Minibinder designs against adenylate kinase

The starting design was a 67-residue minibinder with three helices, modelled against adenylate kinase. Nothing here was measured: every structure and every effect on binding is a prediction.

Target sequence: MRILLSGPPGTGKSAQASLISKKYNIPAVSAGDLLRNEIANKTAIGKKIESYVDKGDLAPDELVDQVVKAKLKKHPEGFIMDGYPRDLHQARSFNDFDIMIVIKTTEEEIIKRLKLRKRLDDDINVIKHRFKIYHEQTQPVVDYYKKQKKNIKFIDGNGSIEEVYERILKALK

Starting binder: QLSEYEKKELRDDRAMDLYDLQQKWAKANGLEASKKTYKQFIKDTPLPEEYRQYTLQDVMLFLQDNF

This is the structural model for those sequences.
Amino acid sequence: MRILLSGPPGTGKSAQASLISKKYNIPAVSAGDLLRNEIANKTAIGKKIESYVDKGDLAPDELVDQVVKAKLKKHPEGFIMDGYPRDLHQARSFNDFDIMIVIKTTEEEIIKRLKLRKRLDDDINVIKHRFKIYHEQTQPVVDYYKKQKKNIKFIDGNGSIEEVYERILKALK
Amino acid sequence: QLSEYEKKELRDDRAMDLYDLQQKWAKANGLEASKKTYKQFIKDTPLPEEYRQYTLQDVMLFLQDNF
């Protein structure tokens, strides 16, 4: 099963990817980890990626697309992809998945969770800004895939890691 | 003791904190973000020890999944 996982920062998205990976015996794939491996292996694309991240920039969509697609092609058994596509440009280049899981939550719940983690910066305006950026970039991705008649499931992200996990498992049946 | 996914969540939280703080610091000092100015930011900023282990490259790659 080829799964895309989307959710705002602070939703436990990485934890869900790990749990699903174990359940279905499929790789959990993250764009950041793939880019790190290209840099560590000193590949041609890794050198290009390194020049962007060393300037405090995200890797450009074209480089991310190339790296992600090459990796996912090696996993015909399936995968859970975390954090890709990030925006509409990436989404238009990638349609090889069976289901997209979108974790839905509220700003109030995210703020509550982040405060419990004893973070260095508890500025609510920073958290709200991150939540706003996520929705601005992700909504076009969801709309694009809906128009393509892709299988998209919205999951209530409120509650414990275990409660959200059970909702995701139900949606994957 | 933290599970592997709890460790990953904490890492991502720290990366977001470092990115925001570094951006504010660079702007306040009239600097552009870079590997060099990031090293100065880490040197000049009172941070918990567990935050000091991350390079700018680490921060940007951890954020790749969260923007």
């Amino acid at each position: 099963m080829r799964i895309l996982l989307s959710g705002p920062p602070g939703t436990g998205k990485s934890a869900q990817a790990s749990l699903i990976s174990k359940k279905y015996n499929i790789p959990a794939v993250s764009a950041g980890d793939l880019l790190r491996n290209e840099i560590a292996n000193k590949t041609a694309i890794g050198k290009k990626i390194e020049s962007y991240v060393d300037k405090g920039d995200l890797a450009p969509d074209e480089l991310v697309d190339q790296v992600v697609k090459a990796k996912l092609k090696k996993h015909p058994e399936g995968f859970i992809m975390d954090g890709y596509p990030r925006d509409l440009h990436q989404a238009r280049s990638f349609n090889d998945f069976d289901i997209m899981i979108v974790i839905k939550t509220t700003e109030e719940e995210i703020i509550k969770r982040l405060k419990l983690r004893k973070r260095l910066d508890d500025d609510i305006n920073v958290i709200k800004h991150r939540f706003k950026i996520y929705h601005e970039q992700t909504q076009p991705v969801v709309d694009y895939y809906k128009k393509q008649k892709k299988n998209i499931k919205f999951i209530d992200g409120n509650g414990s890691i275990e409660e959200v996990y059970e909702r995701i498992l139900k949606a994957l049946k | 003791q933290l599970s592997e996914y709890e460790k990953k969540e904490l890492r991502d939280d720290r990366a977001m904190d470092l990115y925001d703080l570094q951006q504010k610091w660079a702007k306040a000092n009239g600097l552009e973000a870079s590997k060099k100015t990031y090293k100065q930011f880490i040197k000049d900023t009172p941070l918990p020890e567990e935050y000091r282990q991350y390079t700018l490259q680490d921060v940007m790659l951890f954020l790749q999944d969260n923007f």

The binder's first helix ran past target Ser14 and Ala15, setting acidic side chains against target Arg117, Arg119 and Arg130. Its third helix lay on target Leu35, Ile39, Val53 and Leu58. Each candidate was made from the reference, the best design at that point, and compared with it. Below, edited residues belong to the binder, and the partners they touch belong to the target.

1. The first candidate carried Y5L, K8D, F62Y and D65S. Tyr5 had rested on Ala15, Lys8 on Ser14 and Phe62 on Arg36, while Asp65 hydrogen-bonded to Ser30 and the backbone of Ala31 and Gly32. Predicted binding was essentially unchanged, and the reference stayed. Ser65 lost Ser30 but kept the backbone bonds, suggesting that a small polar group could serve there.

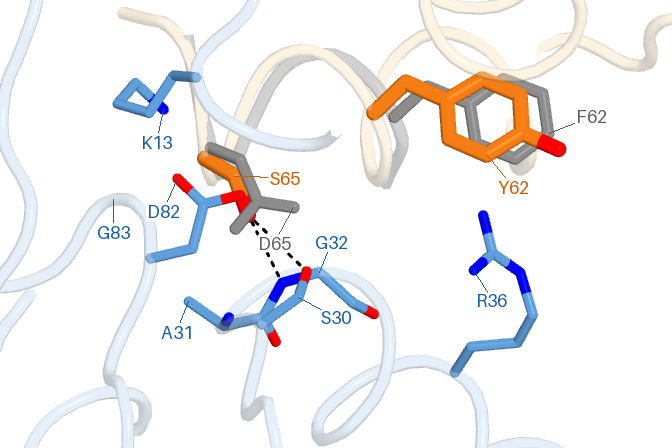
D65S and F62Y near target Ser30, Ala31, Gly32 and Arg36, with old side chains gray, new ones orange and target residues blue. Each close-up shows one of several predicted models, with close polar atoms joined by dashes; some don't hold up in repeat predictions, and the text doesn't count them.

2. Next came R11E, M16L, D17E and F67R. Arg11 had sat near the like-charged Arg36, Met16 on Pro9 and Arg130, Asp17 in a salt bridge with Arg119, and Phe67 on Leu58. Predicted binding improved, and all four edits entered the reference. Arg67 formed salt bridges with Asp61 and Asp87, Glu17 bonded to the backbone of Leu120 and Asp121, and Leu16 kept the earlier packing. Better charge matching, including the removal of repulsion at position 11, may have helped, though no edit was isolated.

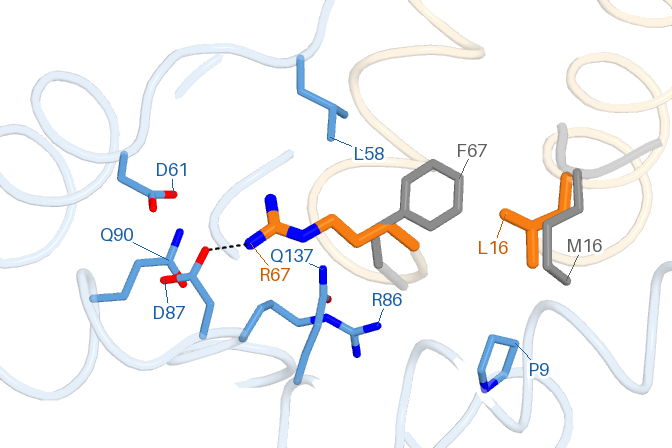
F67R and M16L with target Pro9, Asp61, Arg86 and Asp87.

3. L10F, K35M, L47M and L61T altered residues that had touched Arg117, paired with Asp54, grazed Leu120 and covered Leu35, Arg36 and Ile39, respectively. By the model, this candidate was less likely to bind. Thr61 hydrogen-bonded to Arg36 but left Leu35 and Ile39, and Met35 lost the salt bridge. Uncovering that hydrophobic patch was a plausible cost.

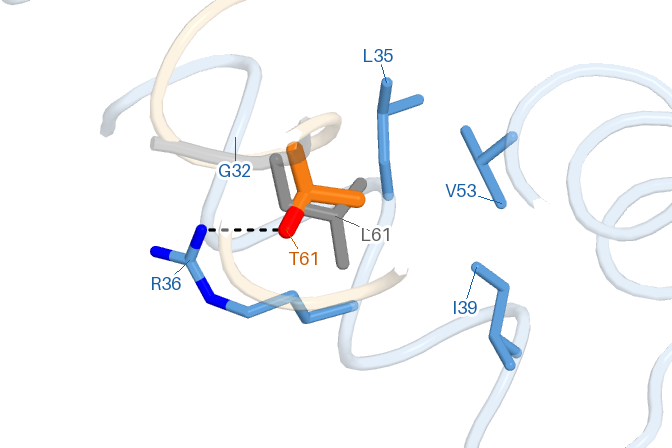
L61T beside target Leu35, Arg36 and Ile39.

4. This candidate combined E17D, K35I, Q57M and R67F. Glu17 had bonded to the backbone of Leu120 and Asp121, Gln57 had touched Ile39, and Lys35 and Arg67 had formed salt bridges. Predicted binding fell sharply. Asp17 paired with Arg119 but lost its backbone bonds, and neither Ile35 nor Phe67 could pair with an acid. Together these losses probably outweighed the extra packing of Met57 on Val53.

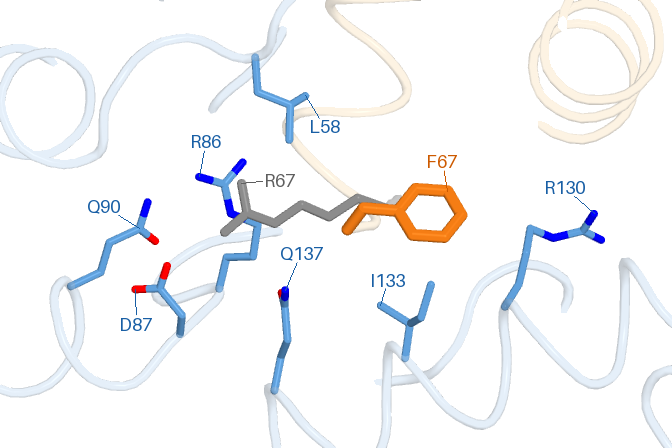
R67F among target Arg86, Asp87 and Arg130.

5. D20L, K24H, D65L and R67Q replaced four charged residues. Asp20 had paired with Arg130, Lys24 with Asp121 and Asp123, and Arg67 with Asp61 and Asp87; Asp65 had bonded to Ser30 and nearby backbone. The model made binding far less likely. All those polar contacts vanished, and Leu65 merely leaned on Gly32, probably a poor fit among groups needing hydrogen-bond partners.

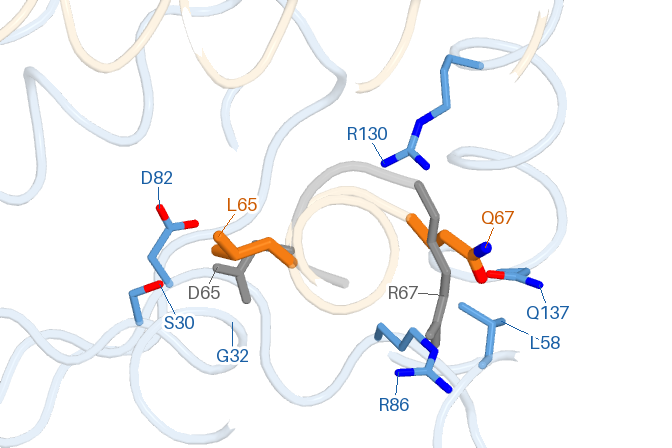
R67Q and D65L near target Ser30, Gly32 and Arg86.

6. The edits were D13E, E17D, L61F and R67M. Asp13 had paired with Arg117 and Arg119, and Glu17 had reached the Leu120 backbone. Leu61 had covered the Leu35 patch, and Arg67 had held its two acids. Predicted binding was reduced. Phe61 added Gly32 and Val53, but Glu13 kept only Arg117, Asp17 lost its backbone bonds and Met67 made only glancing contact. The combined polar losses may have masked any gain in packing.

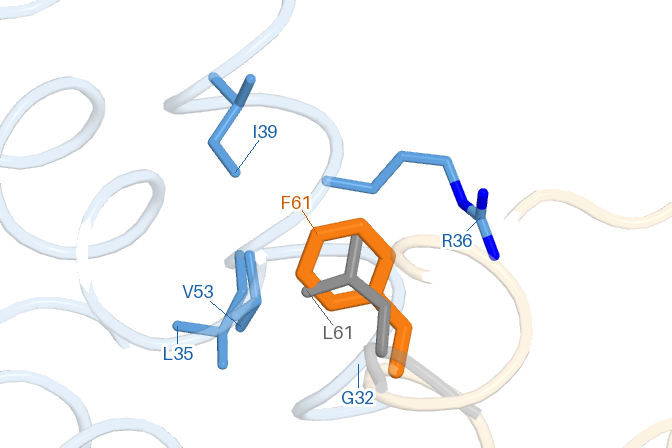
L61F against target Gly32, Leu35, Ile39 and Val53.

7. L61F appeared again, with K8Q, A15L and A26L. Leu61 had touched Leu35, Arg36 and Ile39, and Lys8 had touched Ser14, while neither alanine had a steady partner. The candidate was more likely to bind, by the model, and became the reference. Phe61 extended onto Gly32 and Val53, and binder Asp20 and Asp58 gained salt bridges with Arg119 and Arg36. The ring may have filled the patch better. Leu15 and Leu26 made no steady target contact, but leucine suits helices and could have steadied the fold.

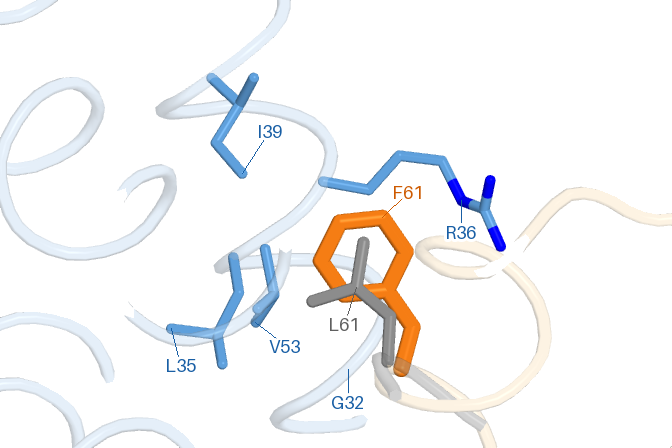
L61F with target Gly32, Leu35, Arg36, Ile39 and Val53.

8. In D12E, E17R, S34E and N66E, the outgoing Asp12 had bonded to Ser14, Glu17 to the Leu120 and Asp121 backbone, and Asn66 to Lys13; Ser34 had brushed Asp54. Predicted binding was greatly reduced. The model could not place this binder reliably, so its contacts were unknown. Putting an arginine beside target Arg119 was one possible cause.

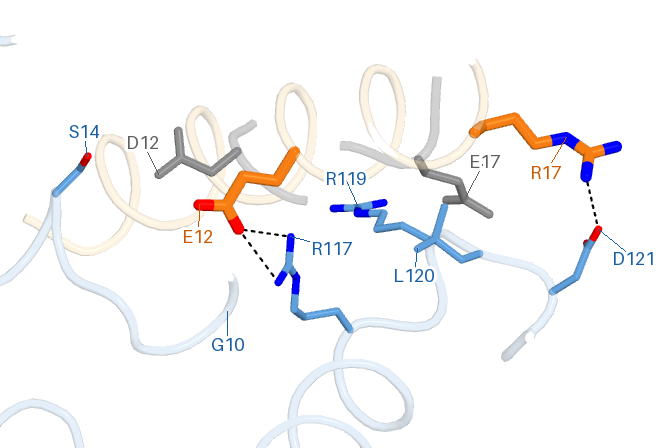
E17R and D12E near target Ser14, Arg119 and Leu120.

9. L21F, M60H, F61L and D65Q followed. Leu21 had rested on Leu120, Met60 on Val53 through Leu58, and Phe61 on its patch, with Asp65 bonded to the Ala31 and Gly32 backbone. This candidate was much less likely to bind in the model. Phe21 kept its partners, but His60 lost Leu58, Leu61 lost Gly32, and Gln65 traded the backbone bonds for Asp82. Glutamine may have been too long for that site.

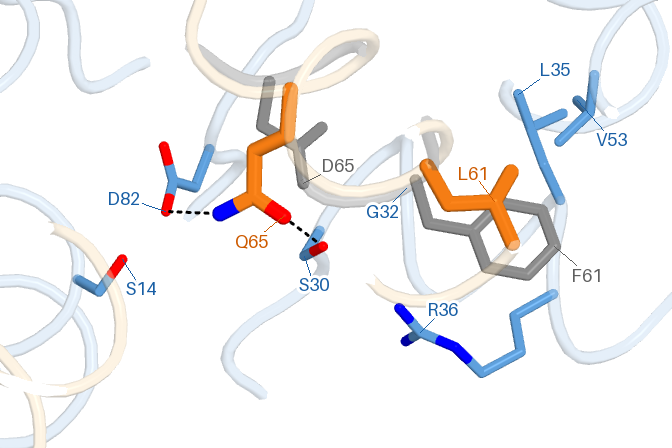
D65Q and F61L near target Ser30, Gly32, Leu35 and Asp82.

10. E9V, D12S, L16K and F61L came together. Glu9 had paired with Arg113 and Arg117, Asp12 had bonded to Ser14, Leu16 had lain on Pro9 and Arg130, and Phe61 had spanned its patch. A large drop in predicted binding followed. Val9 and Ser12 lost those polar contacts, Leu61 covered less, and Lys16 brought positive charge against Arg130. The first helix probably matched its basic surroundings less well.

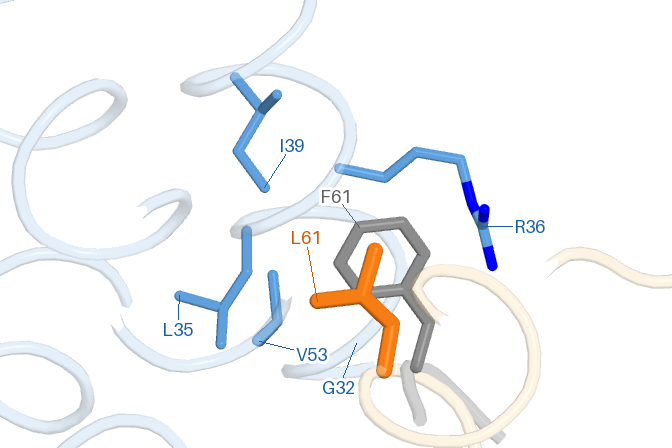
F61L beside target Leu35, Arg36 and Ile39.

11. This candidate made E9Y, E17I, P48L and Q64M. Glu9 had engaged two arginines, Glu17 and Pro48 had met Leu120, and Gln64 had bonded to the Ala59 backbone. Binding became far less likely, by the model. Tyr9 shifted toward Thr11, Ile17 and Met64 lost their backbone bonds, and Leu48 had no steady partner. New packing apparently did not replace the polar contacts.

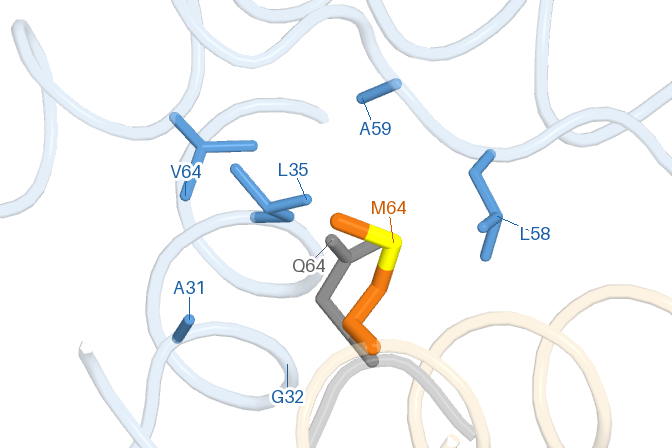
Q64M among target Leu35, Leu58 and Ala59.

12. Y5E, D13E, F61L and R67M changed residues that had lain on Ala15, Ser18 and Leu19, paired with Arg117, covered the Leu35 patch and paired with Asp61 and Asp87, respectively. Predicted binding was about the same, so the reference was kept. Glu5 gained a salt bridge with Lys22, while Glu13 and Met67 lost theirs and Leu61 covered less. Unless the new pair compensated, neither Phe61 nor the salt bridges at 13 and 67 were essential.

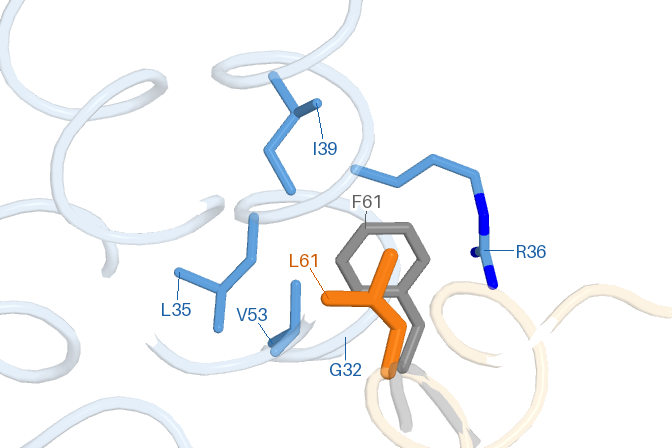
F61L with target Gly32, Leu35, Ile39 and Val53.

13. The next set was D13Q, D20E, K35R and F61D. Asp13 had paired with Arg117 and Asp20 with Arg119 and Arg130; Lys35 had touched Asp54, and Phe61 the hydrophobic patch. Predicted binding was strongly reduced. Gln13 left Arg117, Glu20 lost Arg119, and Arg35 paired with Asp54. Asp61 of the binder paired with Arg36 but abandoned Leu35, Ile39 and Val53, probably a poor exchange.

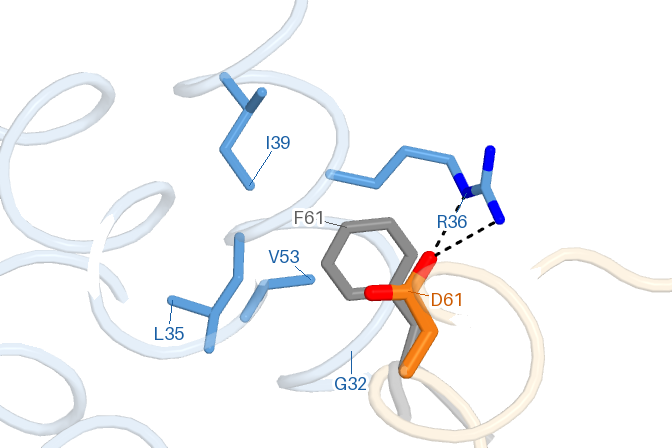
F61D near target Gly32, Leu35 and Arg36.

14. L10F, L16I, A33Q and Y51F were tried together. Leu10 had grazed Arg117 and Ala33 had grazed Gly56, while Leu16 lay on Pro9 and Arg130, and Tyr51 on Leu120. The model rated binding less likely. Ile16 lost Arg130, perhaps because it branches closer to the backbone, but the other three kept or gained packing. The contacts gave no clear explanation.

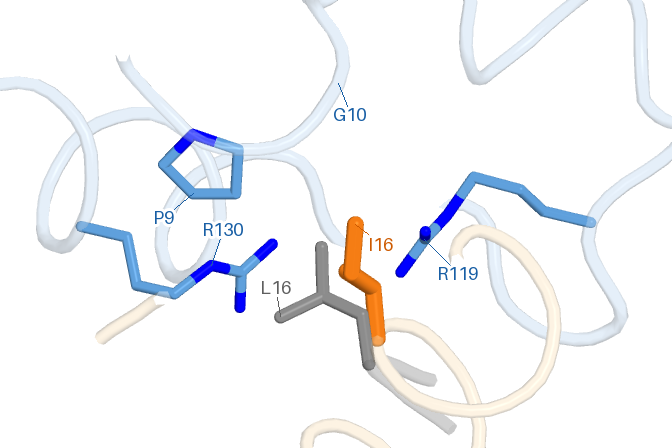
L16I between target Pro9 and Arg130.

15. With D12E, D13E, L56I and Q57Y, the residues replaced had engaged Ser14, Arg117, Asp54 and Gly56, and Val53 and Asp54, in that order. Predicted binding declined. Both glutamates kept their partners and Tyr57 added a bond to Glu50, but Ile56 only skimmed the surface. Looser packing there may have contributed.

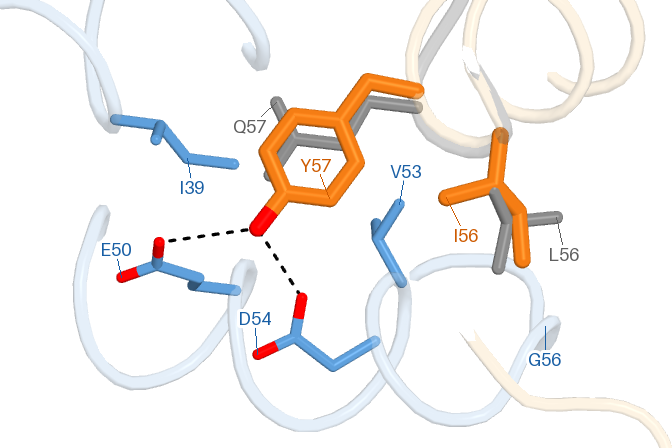
Q57Y and L56I near target Glu50, Val53, Asp54 and Gly56.

16. K24R, Q57K, F61K and D65A were combined. Lys24 had paired with Asp121 and Asp123, Gln57 had bonded to Asp54, Phe61 had covered its patch, and Asp65 had bonded around Ser30. The candidate was far less likely to bind, by the model, and no dependable pose emerged. Lys61 would have put charge on a hydrophobic surface beside Arg36, and the Ala65 side chain could not hydrogen-bond, though both explanations were conjecture.

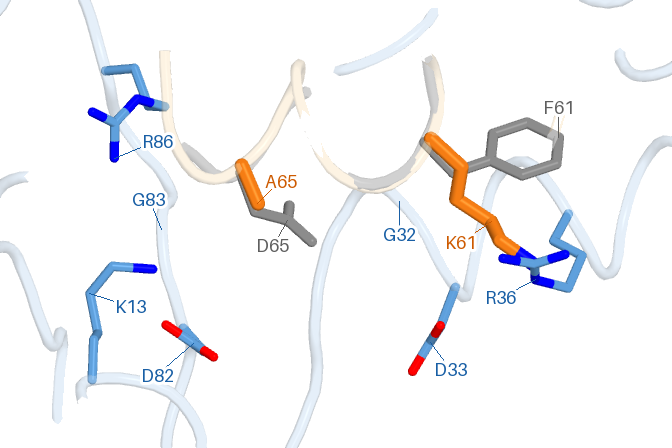
D65A and F61K, overlaid on the reference pose, near target Lys13, Gly32 and Arg36.

17. E4D, Q8Y, L16D and L56P replaced a partner of Lys22, a light contact with Ser14, the packing on Pro9, and the packing on Asp54 and Gly56. Predicted binding dropped steeply. Tyr8 gained packing and Asp16 paired with Arg119 and Arg130, but Asp16 left Pro9, and Asp4 and Pro56 had no steady partners. Proline may also have disturbed the third helix.

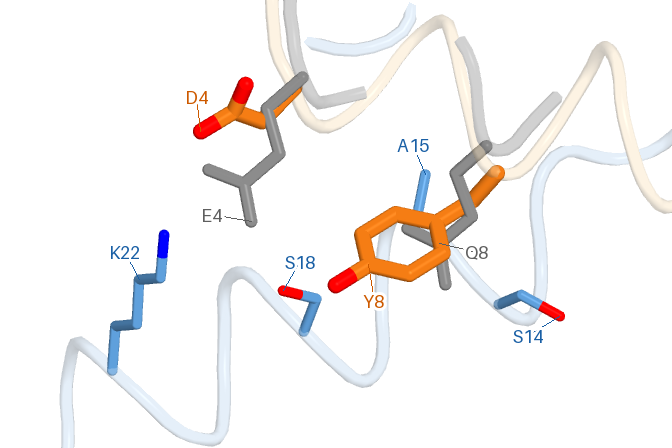
Q8Y and E4D beside target Ser14, Ser18 and Lys22.

18. This candidate carried Y5F, Q8E, D12N and Q64Y. Tyr5 had lain on Ala15, Ser18 and Leu19, Gln8 and Asp12 had met Ser14, and Gln64 had touched Leu35 and Ala59. Predicted binding was much reduced. Yet the contacts largely persisted and Tyr64 added more, so they did not explain the result. Crowding by the ring or loss of the charge at 12 was possible.

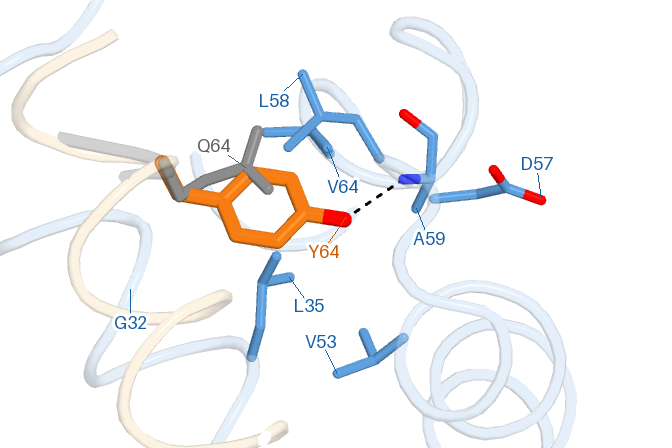
Q64Y among target Leu35, Leu58, Ala59 and Val64.

The best design was candidate 7, which carried K8Q, R11E, A15L, M16L, D17E, A26L, L61F and F67R. Its predicted binding was greatly improved over the start, and its interface was modelled with confidence.

Final binder: QLSEYEKQELEDDRLLELYDLQQKWLKANGLEASKKTYKQFIKDTPLPEEYRQYTLQDVMFFLQDNR

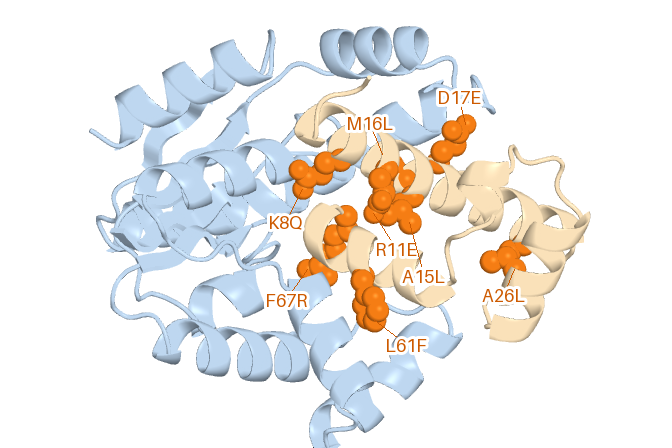
The final complex, with the target pale blue, the binder pale orange and side chains that differ from the start as orange spheres.

The predictions favored an acidic first helix, with binder Glu9, Asp13 and Asp20 facing the target's arginines, Asp12 bonding to Ser14, and Glu17 reaching the Leu120 and Asp121 backbone. Alongside them, binder Leu16 packed on Pro9, and Lys24 paired with Asp121 and Asp123. On the third helix, they favored hydrophobic residues at 60 and 61, with phenylalanine or leucine at 61, glutamine at 64, and a small hydrogen-bonding residue, aspartate or serine, at 65. Arg67 suited target Asp61 and Asp87, although one candidate tolerated methionine.

The predictions argued against positive charge at binder positions 16 and 17, polar or charged residues at 61, larger side chains at 64 and 65, and proline at 56. Because the edits always came in groups, these preferences remained inferences.